# Side-chain chemistry of a minibinder against a DUF2845 protein

The binding site on this DUF2845 domain-containing protein from Gammaproteobacteria mixes charged side chains, exposed backbone and a few nonpolar groups. A binder covering it must replace the hydrogen bonds that the polar groups make with water, while fitting around the hydrocarbon between them.

Target sequence: MKTLPCLFAATLLLASTANANTFRCESKLVSVGDRTVEVQRKCGEPASRNFIGYSETTSGRQEMQVEEWVYGPNNGMYHYLRFVGGRLSEIDSQRN

Starting design, a helical minibinder of 81 residues: SEEYKEYLEKLIEIYFDRAEELAERSPKEAIRYIRRIIEEFPEEAEIFAEVFAQFLGEEFPEYEDEFREFYEEVREELRNQ

This is the structural model for those sequences.
Amino acid sequence: MKTLPCLFAATLLLASTANANTFRCESKLVSVGDRTVEVQRKCGEPASRNFIGYSETTSGRQEMQVEEWVYGPNNGMYHYLRFVGGRLSEIDSQRN
Amino acid sequence: SEEYKEYLEKLIEIYFDRAEELAERSPKEAIRYIRRIIEEFPEEAEIFAEVFAQFLGEEFPEYEDEFREFYEEVREELRNQ
């Protein structure tokens, strides 16, 4: 079983393979779960901030503010940091 | 913890310039260098692979696929340990 990583990786596709968890900016590291204030202190002012809206939990009416910060471009690379309820929830890097 | 991140930041800084220098010549040489670092710091392997692949793929667009594949390989190796 030790020699079939792709098959067993597929059975575990849920957990550890989510989005990028760490982003390096200005020689600092920010991670999923970090608060907006910490990300701004480490990474500085983003190129843009986009208020996306509000989200609600499935268990009740709890509105969490959703916003997206864009860093870059650096060599054509953009870094999209999504914040939910003031915490970094997703890091997505794309060219163009 | 923030103390741990500061440790990682400093550790990455030690190897950052050499990794970039090697990548200018060859992505394989840079990847080989980073794997030697990972062998020395196995608990930090995924973070190192992620951060170096992210930076080097950004700085060397022509090698972006090679660095992304390197990171994916490290993740798969760690999942199978």

All structures and effects on binding described here were computed by a predictive model, and none was measured.

Initially, the binder's first helix lay across target Arg24 and Leu29 and reached Asp34 and Lys42. Its third helix ran from target Asn21 and Thr22 to Asn74, Met77 and His79, while the following loop and fourth helix met target Arg95. Each mutant was made from the best design so far and compared with it.

## 1. Binder positions 57 and 73

Changing glycine 57 to alanine and glutamate 73 to arginine was predicted to strengthen binding, and both changes were kept. Binder residue 57 retained its backbone hydrogen bond to target Arg95, and residue 73 had no steady contact in either form. Binder Arg68 gained a hydrogen bond to the backbone of target Ser93. Alanine may have steadied the third helix, although its effect was not isolated.

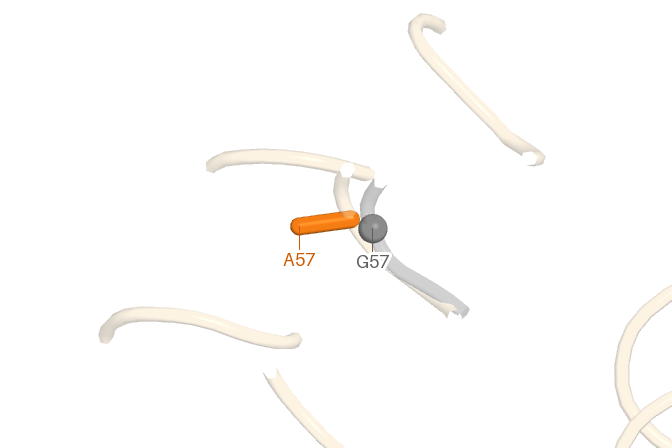
Glycine 57 to alanine, old in gray and new in orange, with no target residue (blue in other close-ups) near enough to draw. Throughout, dashed lines are the polar contacts of just the one model drawn; the text follows the consensus of the predictions, so the two can differ.

## 2. Binder positions 50, 59 and 64

With glutamate 50 to threonine, glutamate 59 to histidine and glutamate 64 to tryptophan, computed binding went down sharply. Binder Glu50 had hydrogen-bonded to the backbone of target Asn21 and Thr22, a stretch that the shorter threonine only grazed. Binder His59 lost the backbone bond to target Asn75, and Trp64 could not replace the salt bridge to target Arg95. Any of these losses could have contributed.

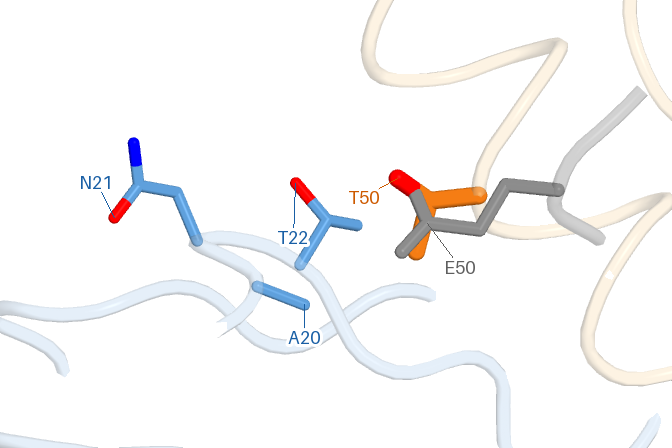
Glutamate 50 to threonine, beside target Ala20, Asn21 and Thr22.

## 3. Binder positions 58 and 64

The mutant combining glutamate 58 to tyrosine with glutamate 64 to tryptophan was far inferior by the score. The tyrosine still hydrogen-bonded to target His79 but no longer to Asn74, and the tryptophan again removed the salt bridge to target Arg95. The binder shifted, perhaps to accommodate the larger rings.

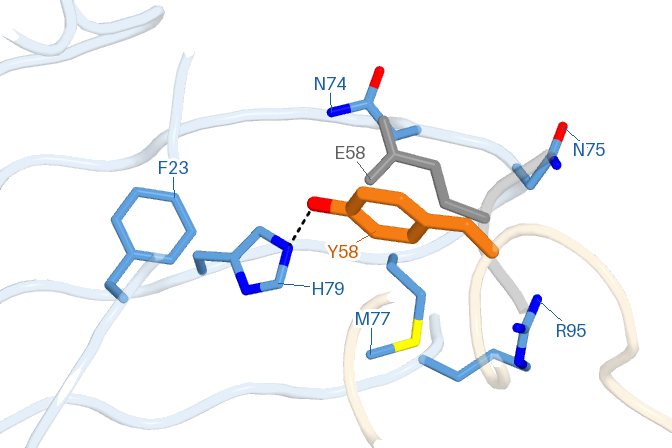
Glutamate 58 to tyrosine, among target residues including Asn74, Met77, His79 and Arg95.

## 4. Binder positions 9, 58 and 68

Together, glutamate 9 to glutamine, glutamate 58 to isoleucine and arginine 68 to leucine were predicted to impair binding severely. Glutamine preserved the contacts with target Lys28 and Leu29. Isoleucine lay against target Asn74, Met77 and His79 but offered no side-chain hydrogen bonds, and leucine gave up the bond to the backbone of target Ser93. The two nonpolar replacements therefore seemed the likelier causes.

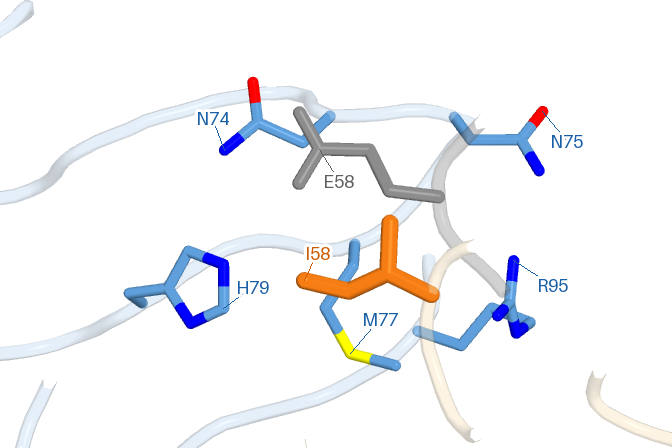
Glutamate 58 to isoleucine, with target Asn74, Asn75, Met77, His79 and Arg95.

## 5. Binder positions 9, 13 and 60

A much weaker binder was expected from glutamate 9 to methionine, glutamate 13 to lysine and phenylalanine 60 to glycine. This mutant could not be placed reliably on the target, so its contacts were unknown. Methionine could not have reproduced the glutamate's hydrogen bond to the backbone of target Leu29. The lysine may also have repelled target Arg24, and the glycine may have loosened the binder's loop.

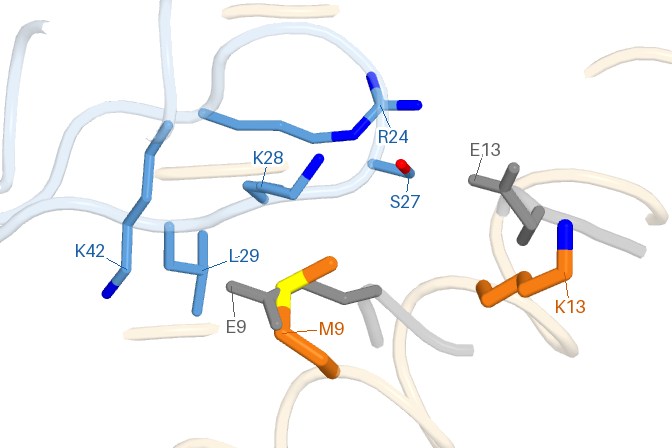
Glutamate 9 to methionine and glutamate 13 to lysine, near target Arg24, Ser27, Lys28, Leu29 and Lys42.

## 6. Binder positions 9 and 72

Computed binding went down with glutamate 9 to methionine and glutamate 72 to glutamine. Methionine still touched target Leu29 but lost the bond to its backbone and the contact with target Lys28. The binder moved, letting its Glu13 take over those contacts, while its salt bridges to target Asp34 and Lys42 broke. Binder residue 72 had no steady contact before or after, which pointed to position 9 as the cause.

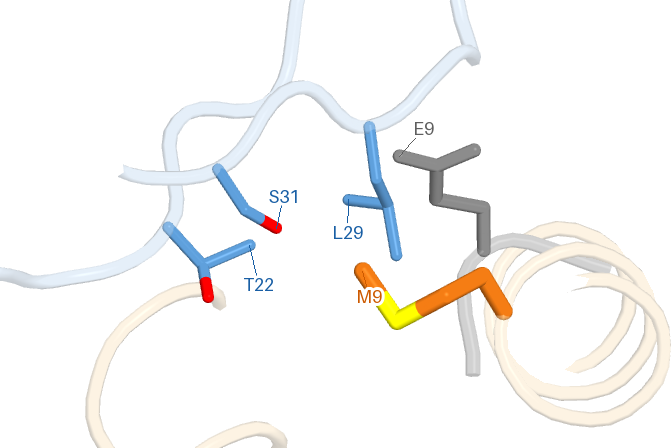
Glutamate 9 to methionine near target Thr22, Leu29 and Ser31, with the old binder overlaid on the new pose.

## 7. Binder positions 12 and 47

Changing isoleucine 12 to phenylalanine and isoleucine 47 to arginine was predicted to weaken binding greatly. Binder Ile12 had rested on both target Arg24 and Leu29, whereas the ring reached only Leu29. The new arginine made fuller contact with target Thr22, but the binder shifted and its first helix lost its links to target Ser31, Asp34 and Lys42. Added bulk at either position may have displaced it.

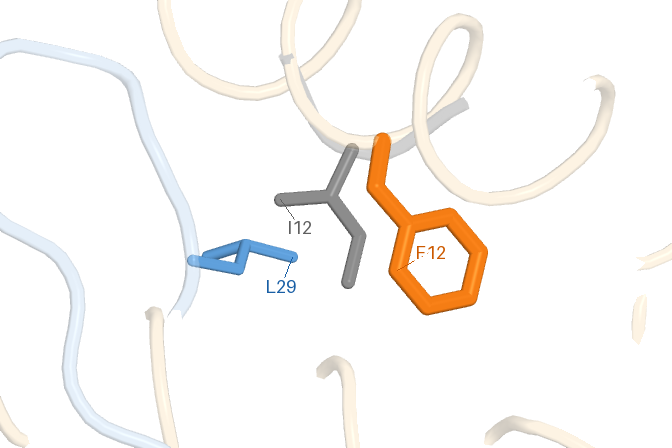
Isoleucine 12 to phenylalanine beside target Leu29, with the old binder overlaid on the new pose.

## 8. Binder positions 9 and 57

Glutamate 9 to phenylalanine, paired with alanine 57 to glycine, gave a mutant far inferior by the score. In an altered pose, the ring spread over target Thr22, Leu29, Val30 and Ser31, but the hydrogen bond to the Leu29 backbone was gone. The restored glycine kept the backbone bond to target Arg95. Broader packing apparently did not offset the lost polar contacts, a more flexible helix, or both.

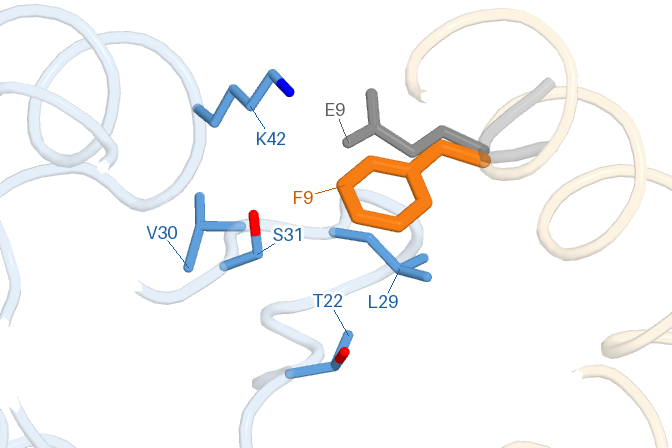
Glutamate 9 to phenylalanine near target Thr22, Leu29, Val30 and Ser31, with the old binder overlaid on the new pose.

## 9. Binder positions 2, 15 and 50

The combination of glutamate 2 to asparagine, tyrosine 15 to phenylalanine and glutamate 50 to lysine was expected to be a far weaker binder. Asparagine lost the salt bridge to target Lys42, and binder residue 15 remained without a steady partner. Lysine only brushed target Ala20 and Thr22, probably because its amine could not accept hydrogen bonds from the backbone as a carboxylate can. The pose also changed.

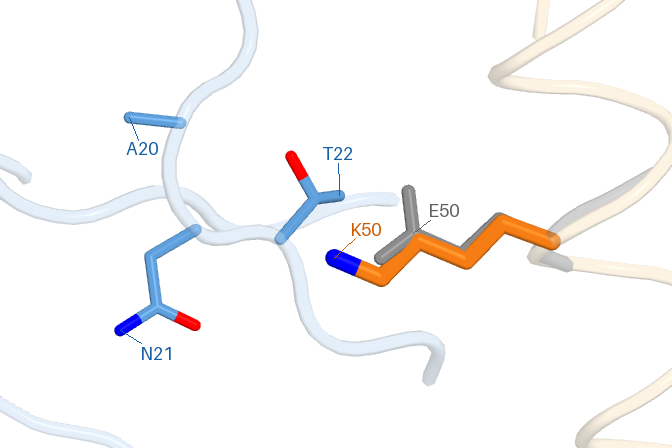
Glutamate 50 to lysine near target Ala20, Asn21 and Thr22, with the old binder overlaid on the new pose.

## 10. Binder positions 16, 59 and 64

Computed binding fell steeply with phenylalanine 16 to aspartate, glutamate 59 to asparagine and glutamate 64 to lysine. The aspartate exchanged packing against target Arg24 for a salt bridge, and the asparagine hydrogen-bonded to target Asn75. The lysine, however, put a positive charge against target Arg95 in place of a salt bridge, and the binder lost hydrogen bonds to target Arg95 and Ser93. This charge reversal plausibly outweighed the gains.

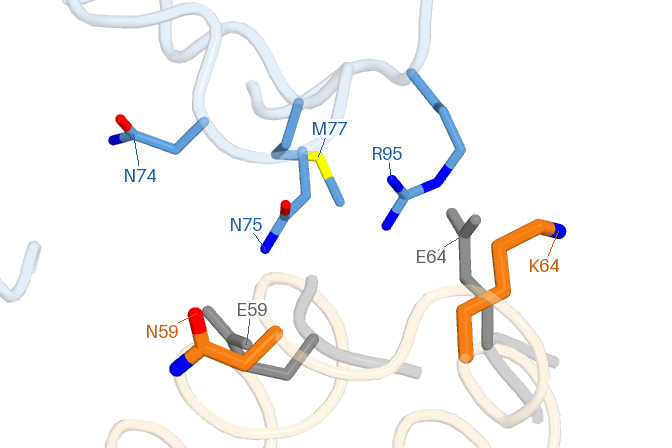
Glutamate 64 to lysine and glutamate 59 to asparagine, with target Asn74, Asn75, Met77 and Arg95.

## 11. Binder positions 40 and 61

Changing glutamate 40 to lysine and proline 61 to glutamate was predicted to improve binding, and this mutant became the best design so far. Binder residue 40, in the second helix, had no steady target contact, and loop residue 61 lay against target Arg95 in both forms. The contacts thus did not explain the gain, although an extra negative charge near that arginine may have helped.

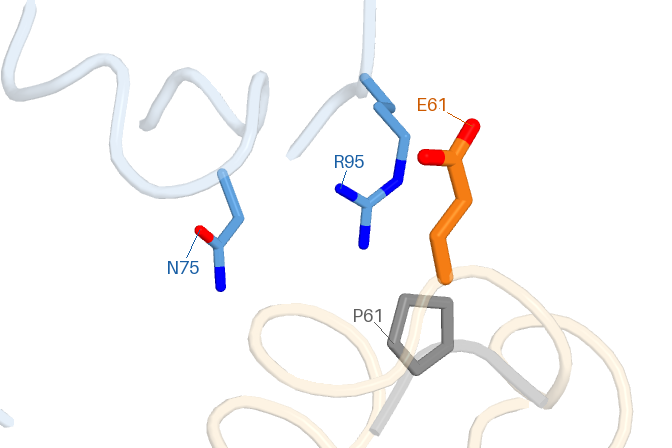
Proline 61 to glutamate, beside target Asn75 and Arg95.

## 12. Binder positions 2 and 58

With glutamate 2 to tyrosine and glutamate 58 to asparagine, the design was far inferior by the score. No reliable arrangement of the complex emerged. Binder Glu2 had paired with target Lys42, and Glu58 had hydrogen-bonded to target Asn74 and His79, so the changes may have released two distant parts of the interface at once.

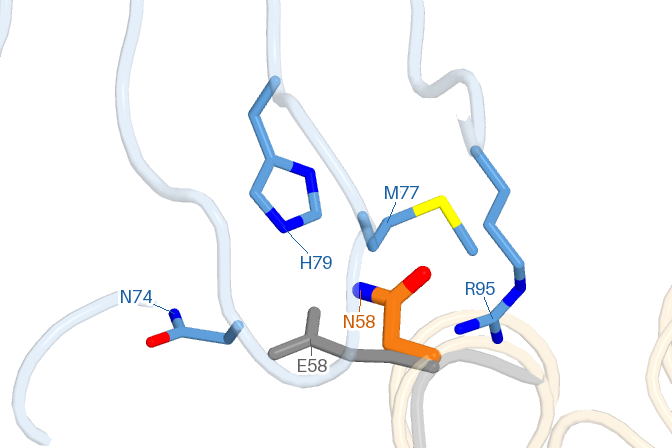
Glutamate 58 to asparagine near target Asn74, Met77, His79 and Arg95, with the mutant overlaid on the earlier pose.

## 13. Binder positions 9 and 61

Glutamate 9 to phenylalanine and glutamate 61 to proline were together predicted to weaken binding markedly. The ring contacted target Arg24, Ser27 and Leu29, again without the hydrogen bond to the Leu29 backbone. The restored proline touched target Arg95 as the glutamate had, but lacked its charge. Either change could have been costly.

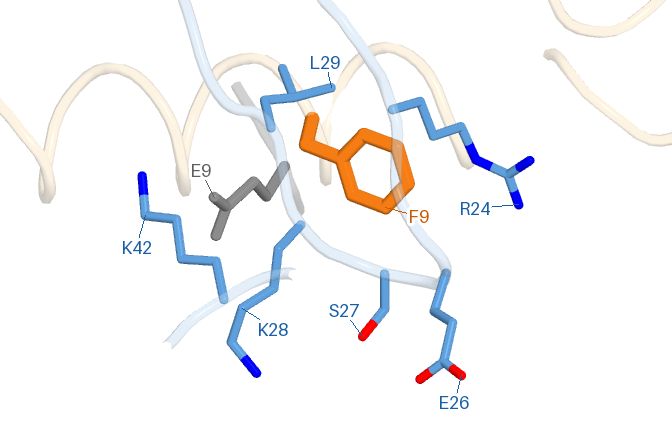
Glutamate 9 to phenylalanine, among target residues including Arg24, Ser27, Lys28 and Leu29.

## 14. Binder positions 50 and 61

A large drop in computed binding followed glutamate 50 to leucine and glutamate 61 to valine. Leucine made only glancing contact with target Asn19 and Thr22 and lost the bond to the Thr22 backbone, while valine stayed against target Arg95. Like threonine and lysine before it, leucine seemed unable to hold this stretch of target backbone, although the charge lost at binder position 61 may also have mattered.

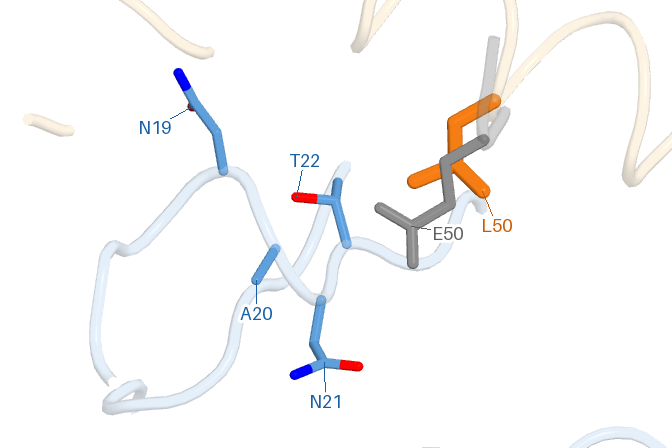
Glutamate 50 to leucine, beside target Asn19, Ala20, Asn21 and Thr22.

## 15. Binder positions 24, 55 and 71

The mutant carrying glutamate 24 to lysine, phenylalanine 55 to glutamate and tyrosine 71 to lysine was expected to be a stronger binder and was carried forward. None of the original residues had a steady target contact, nor did binder Lys24. Binder Glu55, however, formed a salt bridge with target Arg24, which parted from binder Phe16. Binder Lys71 hydrogen-bonded to the backbone of target Thr17 and Asn19. These new polar contacts probably contributed, in unknown shares.

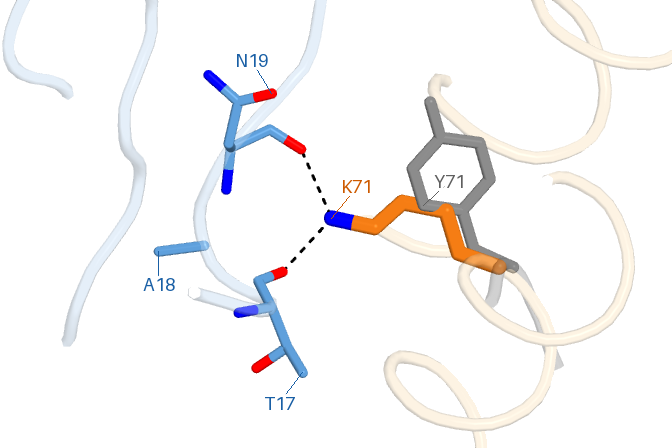
Tyrosine 71 to lysine, beside target Thr17, Ala18 and Asn19.

## 16. Binder positions 51 and 72

Changing valine 51 to alanine and glutamate 72 to lysine was predicted to impair binding. Alanine scarcely reached target Arg24, against which the valine had rested, and lysine lost the glutamate's contact with target Thr17. Despite new contacts elsewhere, the salt bridge between binder Glu13 and target Arg24 also broke, suggesting that the valine had helped to position that arginine.

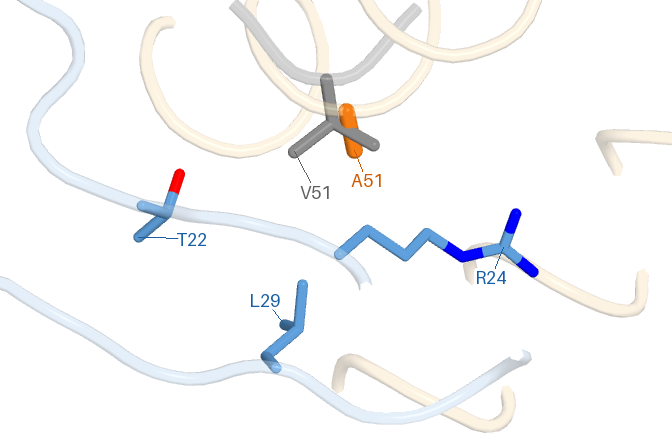
Valine 51 to alanine, with target Thr22, Arg24 and Leu29.

## The resulting design and the target's preferences

The best design overall was mutant 15, which was far superior to the start by the score. It carried the new binder residues Lys24, Lys40, Glu55, Ala57, Glu61, Lys71 and Arg73, and its interface was predicted with confidence.

Final sequence: SEEYKEYLEKLIEIYFDRAEELAKRSPKEAIRYIRRIIEKFPEEAEIFAEVFAQELAEEFEEYEDEFREFKERVREELRNQ

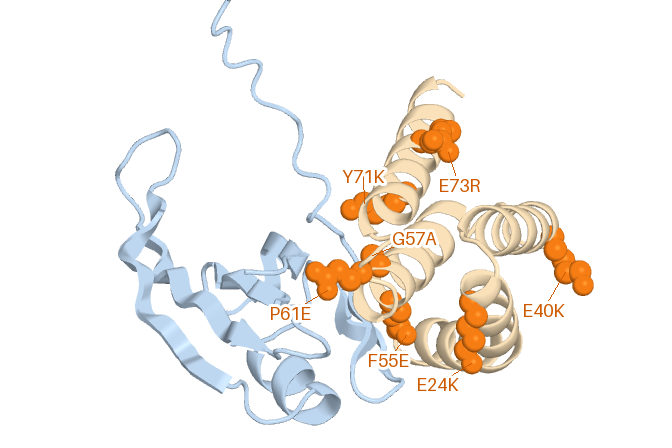
The final complex, with the target in pale blue, the binder in pale orange and side chains that differ from the start as orange spheres.

Because every mutant combined changes, the preferences at single positions remained inferences. The predictions favored binder glutamates at position 9 for the backbone of target Leu29, at 50 for the backbone of target Asn21 and Thr22, and at 58 for target His79. They also favored acidic partners for the target's basic residues: binder positions 13 and 55 for Arg24, 61 and 64 for Arg95, and 2 for Lys42. Binder Leu8, Ile12 and Val51 supplied aliphatic packing around target Leu29 and Arg24, while basic side chains at binder positions 68, 71 and 75 suited the backbone of target Thr17 and Asn19.

The predictions disfavored mutants that added bulk at binder positions 12 and 47, trimmed position 51, or placed lysine at 13 or 64 beside a target arginine. Most consistently, they disfavored trading a hydrogen-bonded glutamate for a nonpolar or aromatic side chain, even one that touched more of the target.